Interviewer: The target is a bacterial copper-zinc superoxide dismutase, with this sequence: MQKFIMVGALACSGMLAGCMGGMGPSGAERAEARLAPTQDNRVVGVVSFTQTGGKVRVIAEVSGLTAGTHGFHIHEKGDCSAPDGTSAGGHFNPGGKAHGNPEHADHHAGDMPQLIANAAGVATLTAYLDGLTISEGATAIVGRSVIVHAAPDDFKTQPTGNSGARQACGVIVRK

The starting design is a 65-residue helical minibinder: QTVKELLKEFRKVYQKADDDEEELKAYYKKLKKYEKKIKDPEDKAFIKALKRIFELMVKDYLEDQ

Folding the sequences together gives this model.
């Protein structure tokens, strides 16, 4: 019952211009992962996913990172209950591919561009991901998790890109 | 100790399936209060990070009224 009321029409802020022939995001599927720190970490953030044509747009804001690059992946299991984040399992990989650069053909569906944190420990990212869907089918990300890692992703080392410890985890839920 | 308690409460409030607007607002006010009290630089930086994330959430609720 409550799931019908909160947003009415799924129009974001796009109503301000009057719909451009109804092409606003009101019908677009969206999902979100709210990142909480793993044990002994203080990394927090929010990751938003929006179906945009044939791609999924990801927008991330993460704080509490050391300056530099951090591995950033969708993981198979939506389970952040283990203190070290291991309950989330491996990278989301429904296609059975090797870990790689998301701009190349051979990579896990869950491989994403790295986060780059500034001197204040803040990283922001906007990227467009192929091979994913929000809610249905083998490539659906709802019910999976997002993990931010301690170290850079080298985009080559199997299966993880040598990204190090899991510093934050959040379950992907439909919005 | 205080940071531990804030983090435990953060998980309960931030990662619920359904948001409780009054709970979110109350936690945000608590973060603002503790930011003023906390002296340790690393603890204060963490409180600021939590506050930044919650500002986005609380702002969305106020704007979506």
């Amino acid at each position: 019952m409550q799931k019908f009321i909160m947003v009415g029409a799924l129009a974001c802020s796009g109503m301000l211009a009057g719909c451009m022939g109804g092409m606003g995001p009101s019908g677009a599927e969206r999902a979100e992962a709210r990142l909480a720190p793993t044990q002994d970490n203080r990394v927090v953030g929010v990751v938003s996913f929006t179906q945009t044509g044939g791609k999924v747009r990801v927008i991330a804001e993460v704080s509490g990172l050391t300056a530099g690059t951090h591995g950033f992946h969708i993981h198979e299991k939506g389970d952040c209950s283990a203190p070290d984040g291991t309950s989330a399992g491996g990278h989301f990989n429904p296609g059975g591919k090797a870990h790689g650069n998301p701009e190349h053909a051979d990579h896990h569906a869950g491989d994403m561009p790295q986060l780059i944190a500034n001197a204040a420990g803040v990283a922001t990212l906007t990227a467009y991901l192929d091979g994913l869907t929000i809610s249905e089918g083998a490539t659906a990300i709802v019910g999976r998790s997002v993990i931010v890692h301690a170290a850079p992703d080298d985009f080559k080392t199997q299966p993880t890109g040598n990204s190090g410890a899991r510093q934050a985890c959040g379950v992907i839920v439909r919005k | 100790q205080t940071v531990k308690e804030l983090l435990k409460e953060f998980r309960k409030v931030y990662q619920k399936a359904d948001d409780d607007e009054e709970e979110l607002k109350a936690y945000y006010k608590k973060l603002k209060k503790y930011e003023k009290k906390i002296k340790d630089p690393e603890d204060k930086a963490f409180i600021k990070a939590l506050k930044r994330i919650f500002e986005l959430m609380v702002k969305d609720y106020l704007e979506d009224q």

How does it sit?

Designer: Its first and third helices lie against the target's strands and neighbouring loops. From helix 1, Leu7 and Phe10 cover the target's Pro37, Ala36 and Val44, while Arg11, Tyr14 and Gln15 hydrogen-bond to target backbone. From helix 3, Phe46, Leu50, Ile53 and Met57 rest along the target's Arg42, Val44, Gly45 and Arg34. The binder's Asp19 and Asp43 form salt bridges with the target's Arg34 and Arg42, respectively. All structures and outcomes here are computed predictions, plausible but unchecked by measurement.

Interviewer: What happens with lysine 16 to leucine, isoleucine 53 to asparagine and leucine 56 to phenylalanine?

Designer: Predicted affinity is lower, and the binder has no reliable placement. Lys16 has no lasting contact and Leu56 only grazes the target's Glu61, but Ile53 lies against the target's Gly45. A polar asparagine may cover that exposed strand poorly, though the three edits cannot be separated.

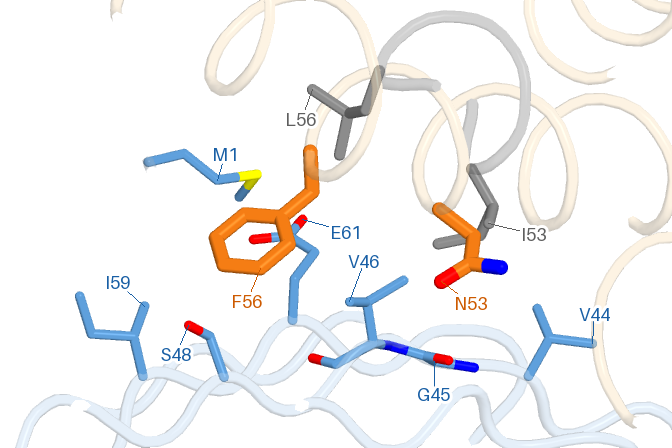
Isoleucine 53 to asparagine and leucine 56 to phenylalanine near the target's Val44, Gly45, Val46 and Glu61, with old side chains gray, new ones orange and target residues blue. In every panel, a dashed line is a polar contact in that particular model; only those that persist from model to model count as bonds in the text.

Interviewer: And phenylalanine 54 to tyrosine, in helix 3?

Designer: It is predicted to be beneficial, and this variant becomes the current lead. Neither ring holds a target contact, so the effect seems indirect. The binder shifts: Asp19 gains a salt bridge to the target's Lys175, and Arg52 and Leu56 settle against the target's Glu61 and Val46, while Tyr14 stops packing against the target's Arg34.

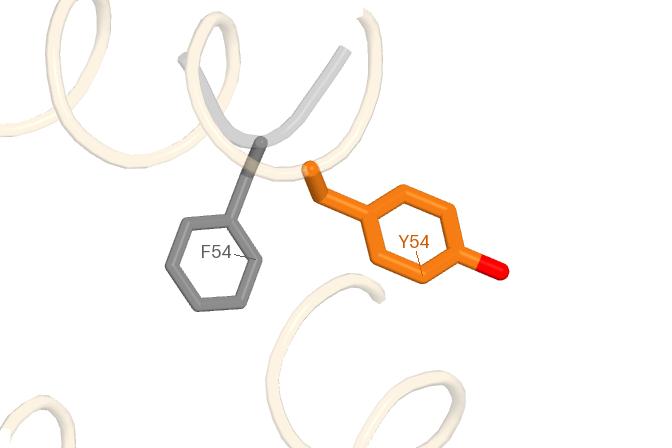
Phenylalanine 54 to tyrosine, with no target residue near enough to draw.

Interviewer: What about tyrosine 61 to histidine, near the end of that helix?

Designer: The edit is predicted to be neutral and is not kept. Neither side chain engages the target steadily.

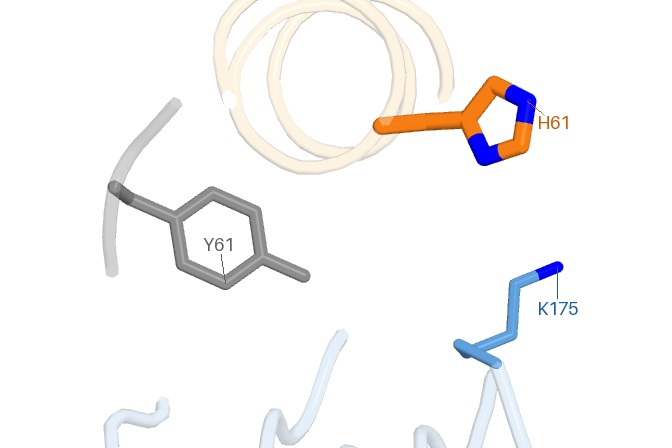
Tyrosine 61 to histidine near the target's Lys175, with the old binder overlaid on the new pose.

Interviewer: How does methionine 57 to tryptophan fare?

Designer: Predicted affinity falls, so the lead stands. Both residues lean on the target's Arg34, but the binder moves. The rigid, bulky indole may need more room than this spot offers.

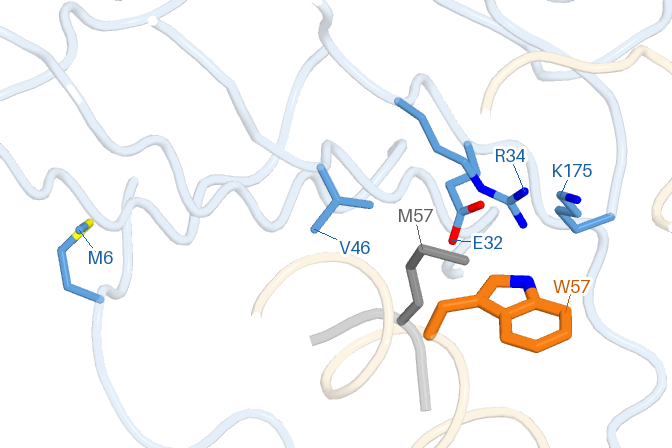
Methionine 57 to tryptophan near the target's Glu32, Arg34 and Val46.

Interviewer: In helix 1, what does glutamine 15 to leucine do?

Designer: Predicted affinity is essentially unchanged, and glutamine stays. Its amide hydrogen-bonds to the backbone of the target's Arg34 and Cys169. Leucine cannot do that, but it packs against Arg34 in a shifted pose, which may compensate.

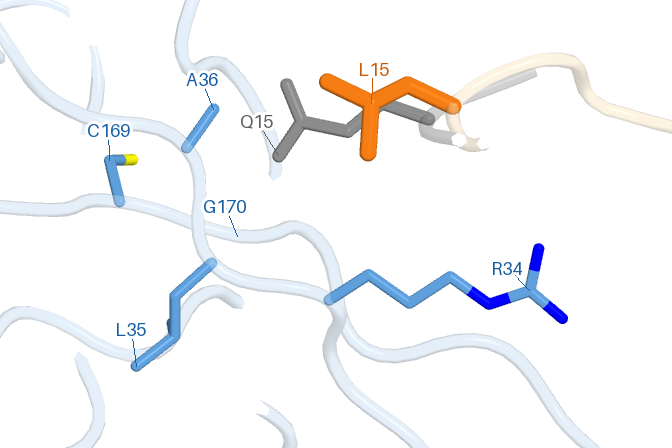
Glutamine 15 to leucine near the target's Arg34, Ala36 and Cys169.

Interviewer: And arginine 11 to serine?

Designer: That is predicted to be deleterious. Arginine reaches the backbone of the target's Pro37 with a hydrogen bond, whereas serine, probably too short, holds no contact. Tyr14 returns to the target's Arg34 as the binder shifts, apparently without making up the loss.

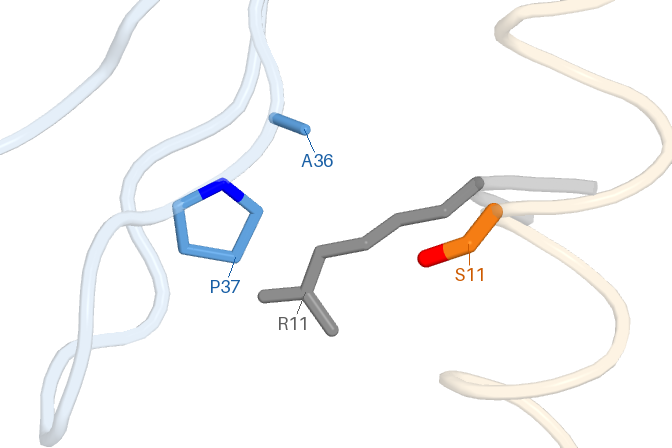
Arginine 11 to serine beside the target's Ala36 and Pro37.

Interviewer: Suppose arginine 11 to glutamine comes with methionine 57 to leucine.

Designer: The pair lowers predicted affinity. Gln11 touches the target's Pro37 without the hydrogen bond, while Leu57 keeps the target's Arg34 and adds Val46. The pose moves, Phe10 leaves the target's Ala36, and Gln15 loses its bond to the Arg34 backbone. This fits a need for arginine at 11, although the leucine may also contribute.

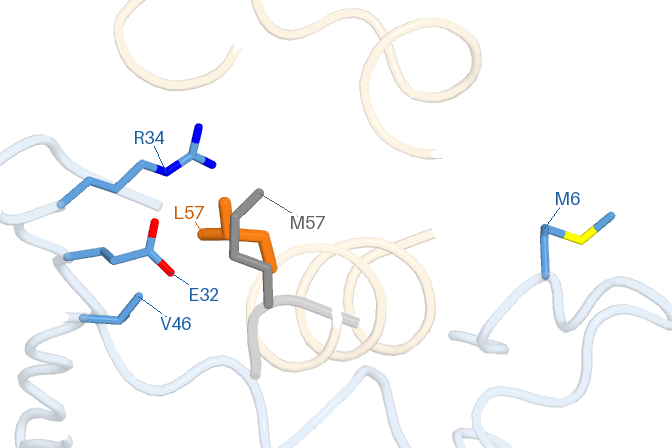
Methionine 57 to leucine near the target's Glu32, Arg34 and Val46.

Interviewer: What about glutamine 15 to lysine with lysine 59 to tryptophan?

Designer: Predicted affinity is much lower. The binder adopts a different pose, and Lys15 replaces glutamine's two backbone bonds with no lasting contact. Position 59 is off the target either way. Leucine is tolerated at 15, so the lost bonds alone seem insufficient as an explanation; a positive charge near the target's Arg34 may be unwelcome, or the tryptophan may be responsible.

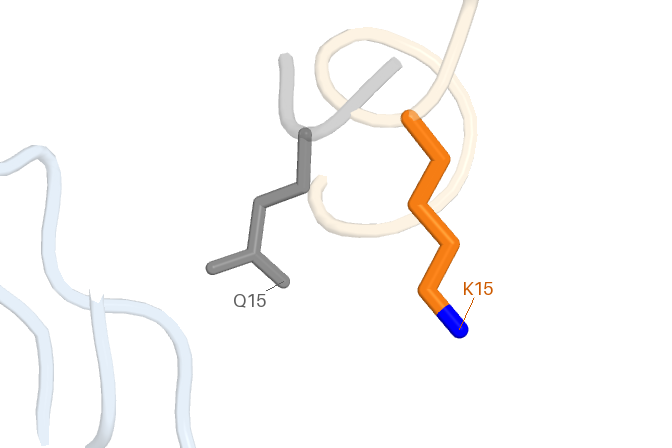
Glutamine 15 to lysine, with the old binder overlaid on the new pose and no target residue within drawing range.

Interviewer: How about phenylalanine 46 to tryptophan, valine 58 to isoleucine and leucine 62 to phenylalanine?

Designer: Together they are predicted to be deleterious. Trp46 keeps phenylalanine's packing on the target's Arg42 and Val44 and adds a hydrogen bond to the Arg42 backbone, and Tyr14 regains the target's Arg34. Positions 58 and 62 stay clear of the target. These contacts do not explain the decline.

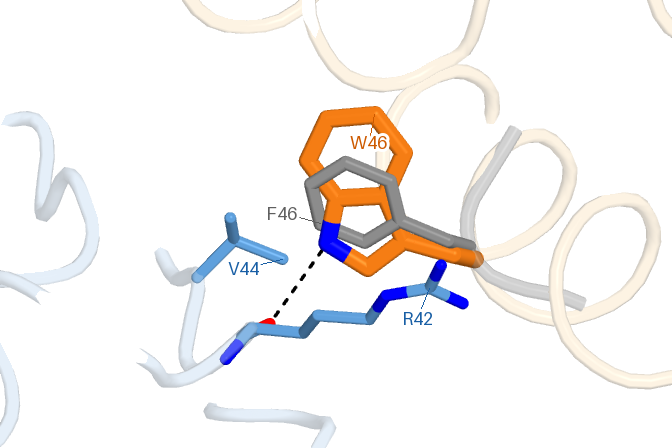
Phenylalanine 46 to tryptophan beside the target's Arg42 and Val44.

Interviewer: What comes of alanine 49 to serine with methionine 57 to alanine?

Designer: Predicted affinity is much higher, and both edits enter the current lead. Ser49, like the alanine before it, only brushes the target's Val44 and Ser63. Ala57, despite being smaller, touches the target's Val46 as well as Arg34. In the shifted pose, Phe10 gains the target's Val44, and Tyr14 packs against Arg34 and bonds to the Gly45 backbone. Phe46 gives up the target's Val44, and Arg52 its packing on Glu61. Less bulk at 57 may let the helices seat better, consistent with the tryptophan result, but the serine's share is unknown.

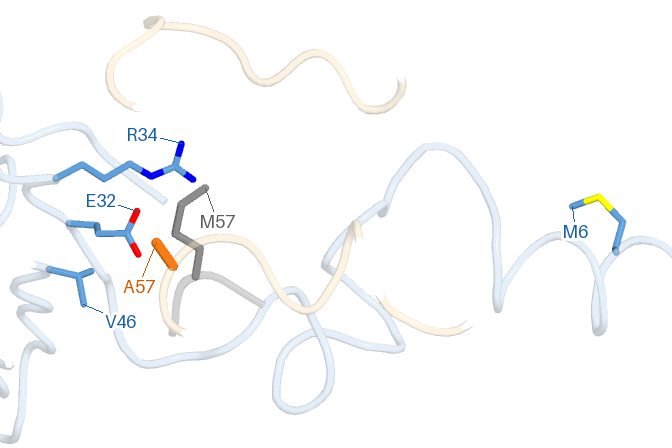
Methionine 57 to alanine near the target's Glu32, Arg34 and Val46.

Interviewer: On that background, what about leucine 31 to isoleucine, leucine 50 to phenylalanine and aspartate 60 to glutamate?

Designer: This variant is predicted to be beneficial and takes over as the current lead. Leu50 hardly reaches the target's Val44, whereas the larger phenylalanine packs against it. Val3 and Leu7 now meet the target's Arg42, Phe10 takes over Pro37 from Leu7, and Asp19 loses its bridge to the target's Lys175. Better coverage of Val44 is a plausible cause, but the edits at 31, in helix 2, and 60 could act indirectly despite having no steady target contact.

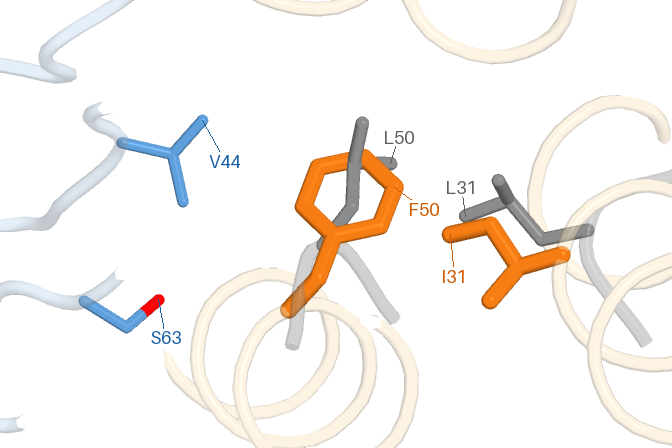
Leucine 50 to phenylalanine and leucine 31 to isoleucine, with the target's Val44 and Ser63.

Interviewer: What does leucine 7 to asparagine do?

Designer: Predicted affinity drops sharply. Leucine rests against the target's Arg42, while asparagine merely skims Pro37. Tyr14 loses the target's Leu35, Phe46 loses Gly64, and Ser49 loses a hydrogen bond it makes to Ser63 in the lead. New contacts from the binder's Gln15, Asp19 and Glu42 do not compensate. Nonpolar packing at 7 seems to support the wider interface.

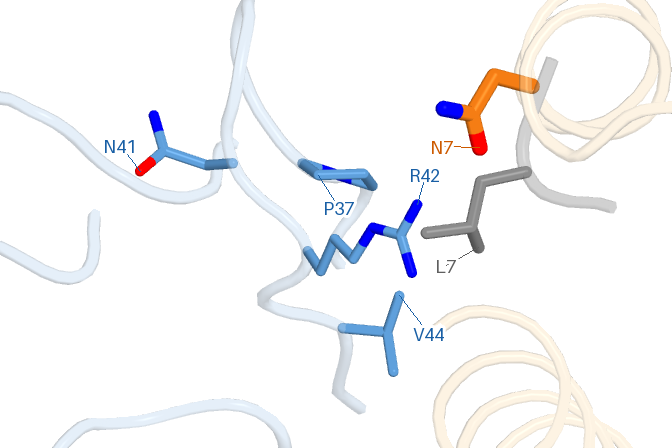
Leucine 7 to asparagine near the target's Pro37, Arg42 and Val44.

Interviewer: And leucine 56 to isoleucine?

Designer: Predicted affinity holds level, so leucine remains. Isoleucine keeps the contact with the target's Glu61 and adds Val46. Either aliphatic shape seems to serve.

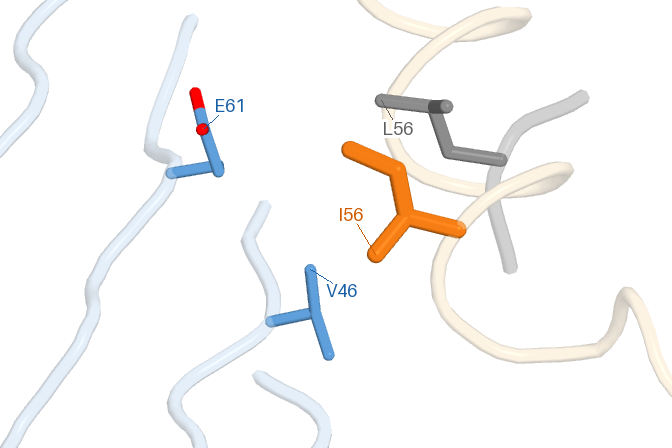
Leucine 56 to isoleucine beside the target's Val46 and Glu61.

Interviewer: What about phenylalanine 10 to histidine with phenylalanine 50 to methionine?

Designer: They are predicted to be strongly deleterious. Phe10 covers the target's Ala36, Pro37 and Val44, and Phe50 also presses on Val44; both replacements make only glancing contact. Leu7 picks up the target's Pro37, but Arg11 loses a bond to the Cys80 backbone, and Tyr14 and Phe46 lose Leu35 and Gly64. This nonpolar patch probably suits broad hydrophobic rings better than a polar ring and a flexible chain, though neither edit is isolated.

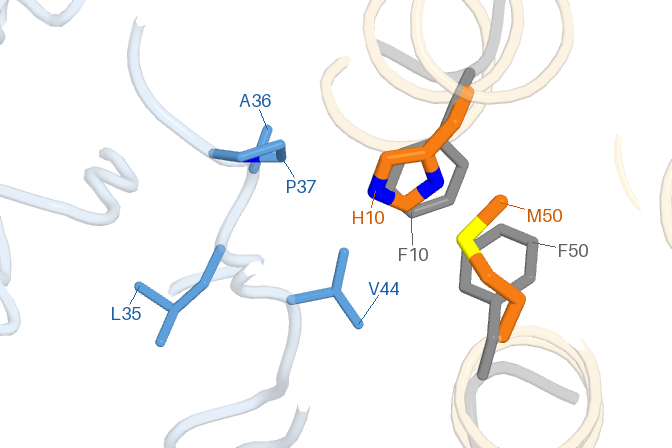
Phenylalanine 10 to histidine and phenylalanine 50 to methionine near the target's Ala36, Pro37 and Val44, with the old binder overlaid on the new pose.

Interviewer: How does tyrosine 14 to methionine fare alongside valine 58 to leucine?

Designer: Predicted affinity is far lower. Met14 retains the backbone hydrogen bond and packing with the target's Arg34, but loses tyrosine's contact with Leu35 and its bond to the Gly45 backbone. Val3, Phe10 and Ala57 each lose a contact too. Position 58 only grazes the target's Arg34 either way, so the missing tyrosine is the likelier cause.

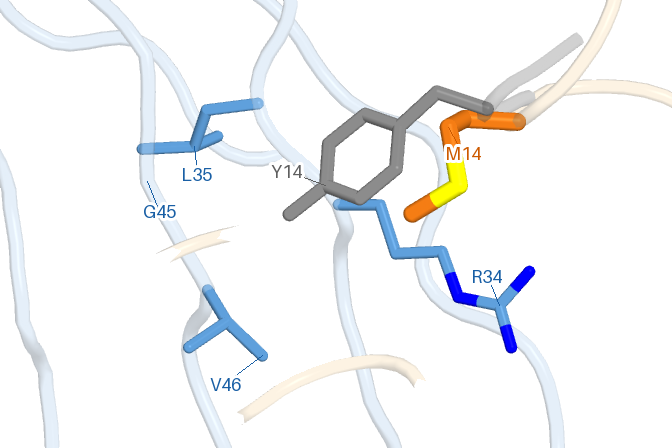
Tyrosine 14 to methionine near the target's Arg34, Leu35 and Gly45.

Interviewer: And tyrosine 14 to phenylalanine, glutamine 15 to aspartate and aspartate 19 to glutamine?

Designer: The set is predicted to be highly deleterious. Phe14 still packs against the target's Arg34, but loses Leu35 and both hydrogen bonds. Asp15 keeps none of glutamine's contacts with the target's Arg34, Ala36 and Cys169. Gln19 offers Arg34 a hydrogen bond in place of a salt bridge, and Ser49 releases the target's Ser63. Several polar links go at once, so blame cannot be divided.

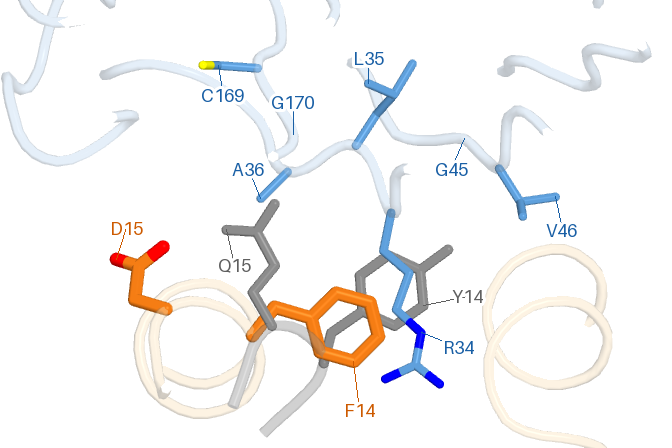
Tyrosine 14 to phenylalanine and glutamine 15 to aspartate near the target's Arg34, Gly45 and Cys169.

Interviewer: What happens with leucine 7 to arginine and glutamate 60 to tyrosine?

Designer: Predicted affinity plunges, and no dependable pose emerges. Glu60 has no lasting target contact, but Leu7 lies against the target's Arg42, where another arginine could be repelled. That would agree with asparagine in suggesting that 7 needs a nonpolar residue, though the tyrosine may matter too.

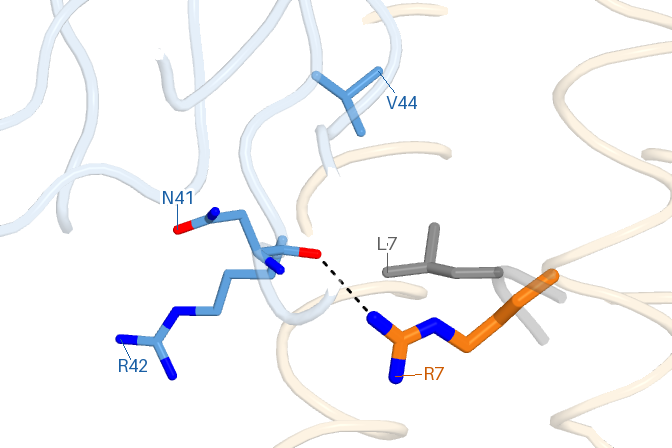
Leucine 7 to arginine near the target's Asn41, Arg42 and Val44.

Interviewer: What about aspartate 43 to glutamine, phenylalanine 46 to tryptophan and arginine 52 to asparagine?

Designer: Predicted affinity is again much lower, with the binder's position uncertain. In the lead, Asp43 and Arg52 form salt bridges with the target's Arg42 and Glu61, and Phe46 covers the target's Arg42, Val44 and Gly64. Removing both charges plausibly loosens helix 3, although Trp46 also appears in an earlier unfavorable variant.

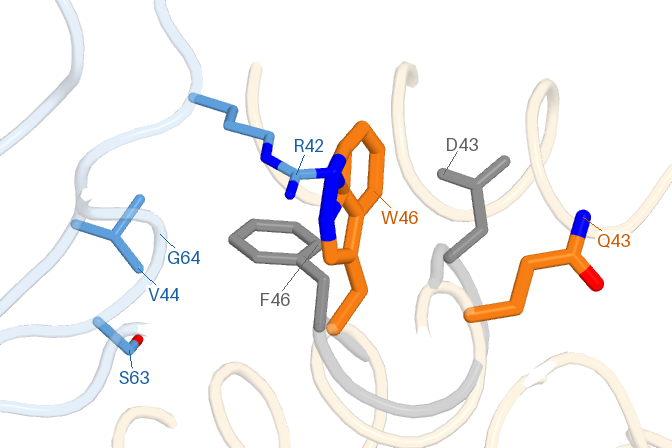
Aspartate 43 to glutamine and phenylalanine 46 to tryptophan near the target's Arg42, Val44 and Gly64.

Interviewer: Which design comes out best overall?

Designer: The one carrying Ile31, Ser49, Phe50, Tyr54, Ala57 and Glu60. Its interface is modelled with confidence, and its predicted affinity is much higher than the starting design's: QTVKELLKEFRKVYQKADDDEEELKAYYKKIKKYEKKIKDPEDKAFIKSFKRIYELAVKEYLEDQ

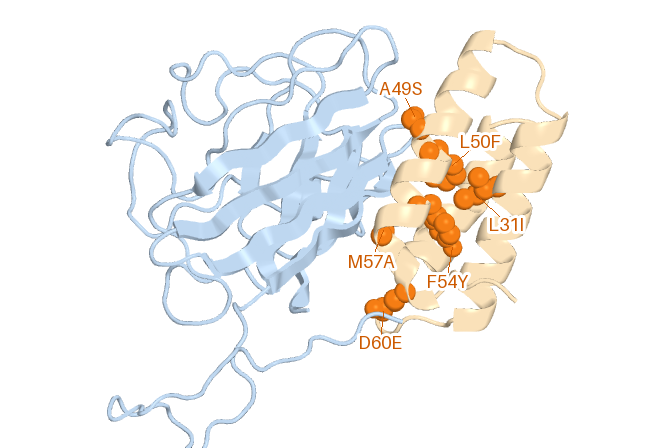
The final complex, with the target pale blue, the binder pale orange and side chains that differ from the start as orange spheres.

Interviewer: So what does this target want from a binder?

Designer: The predictions favor nonpolar coverage of the target's Ala36, Pro37, Arg42 and Val44, supplied by leucine at binder position 7 and phenylalanines at 10, 46 and 50. Ile53 spreads across the strands at the target's Val44 to Val46 and Glu61 to Ser63. Arg11 and Tyr14 provide the reach to hydrogen-bond with target backbone. Gln15 does so too, though leucine is tolerated there, as isoleucine is at 56. The favored design also pairs Asp19, Asp43 and Arg52 with the target's Arg34, Arg42 and Glu61, has Ser49 bonding to the target's Ser63, keeps 57 small, and carries Tyr54 for an apparently indirect benefit.

The predictions disfavor a polar residue at 7, a short one at 11 and a bulky one at 57. With less certainty, since these edits come in groups, they also disfavor polar residues at 10 and 53, a charge at 15, tryptophan at 46, replacing Tyr14 and removing the salt bridges.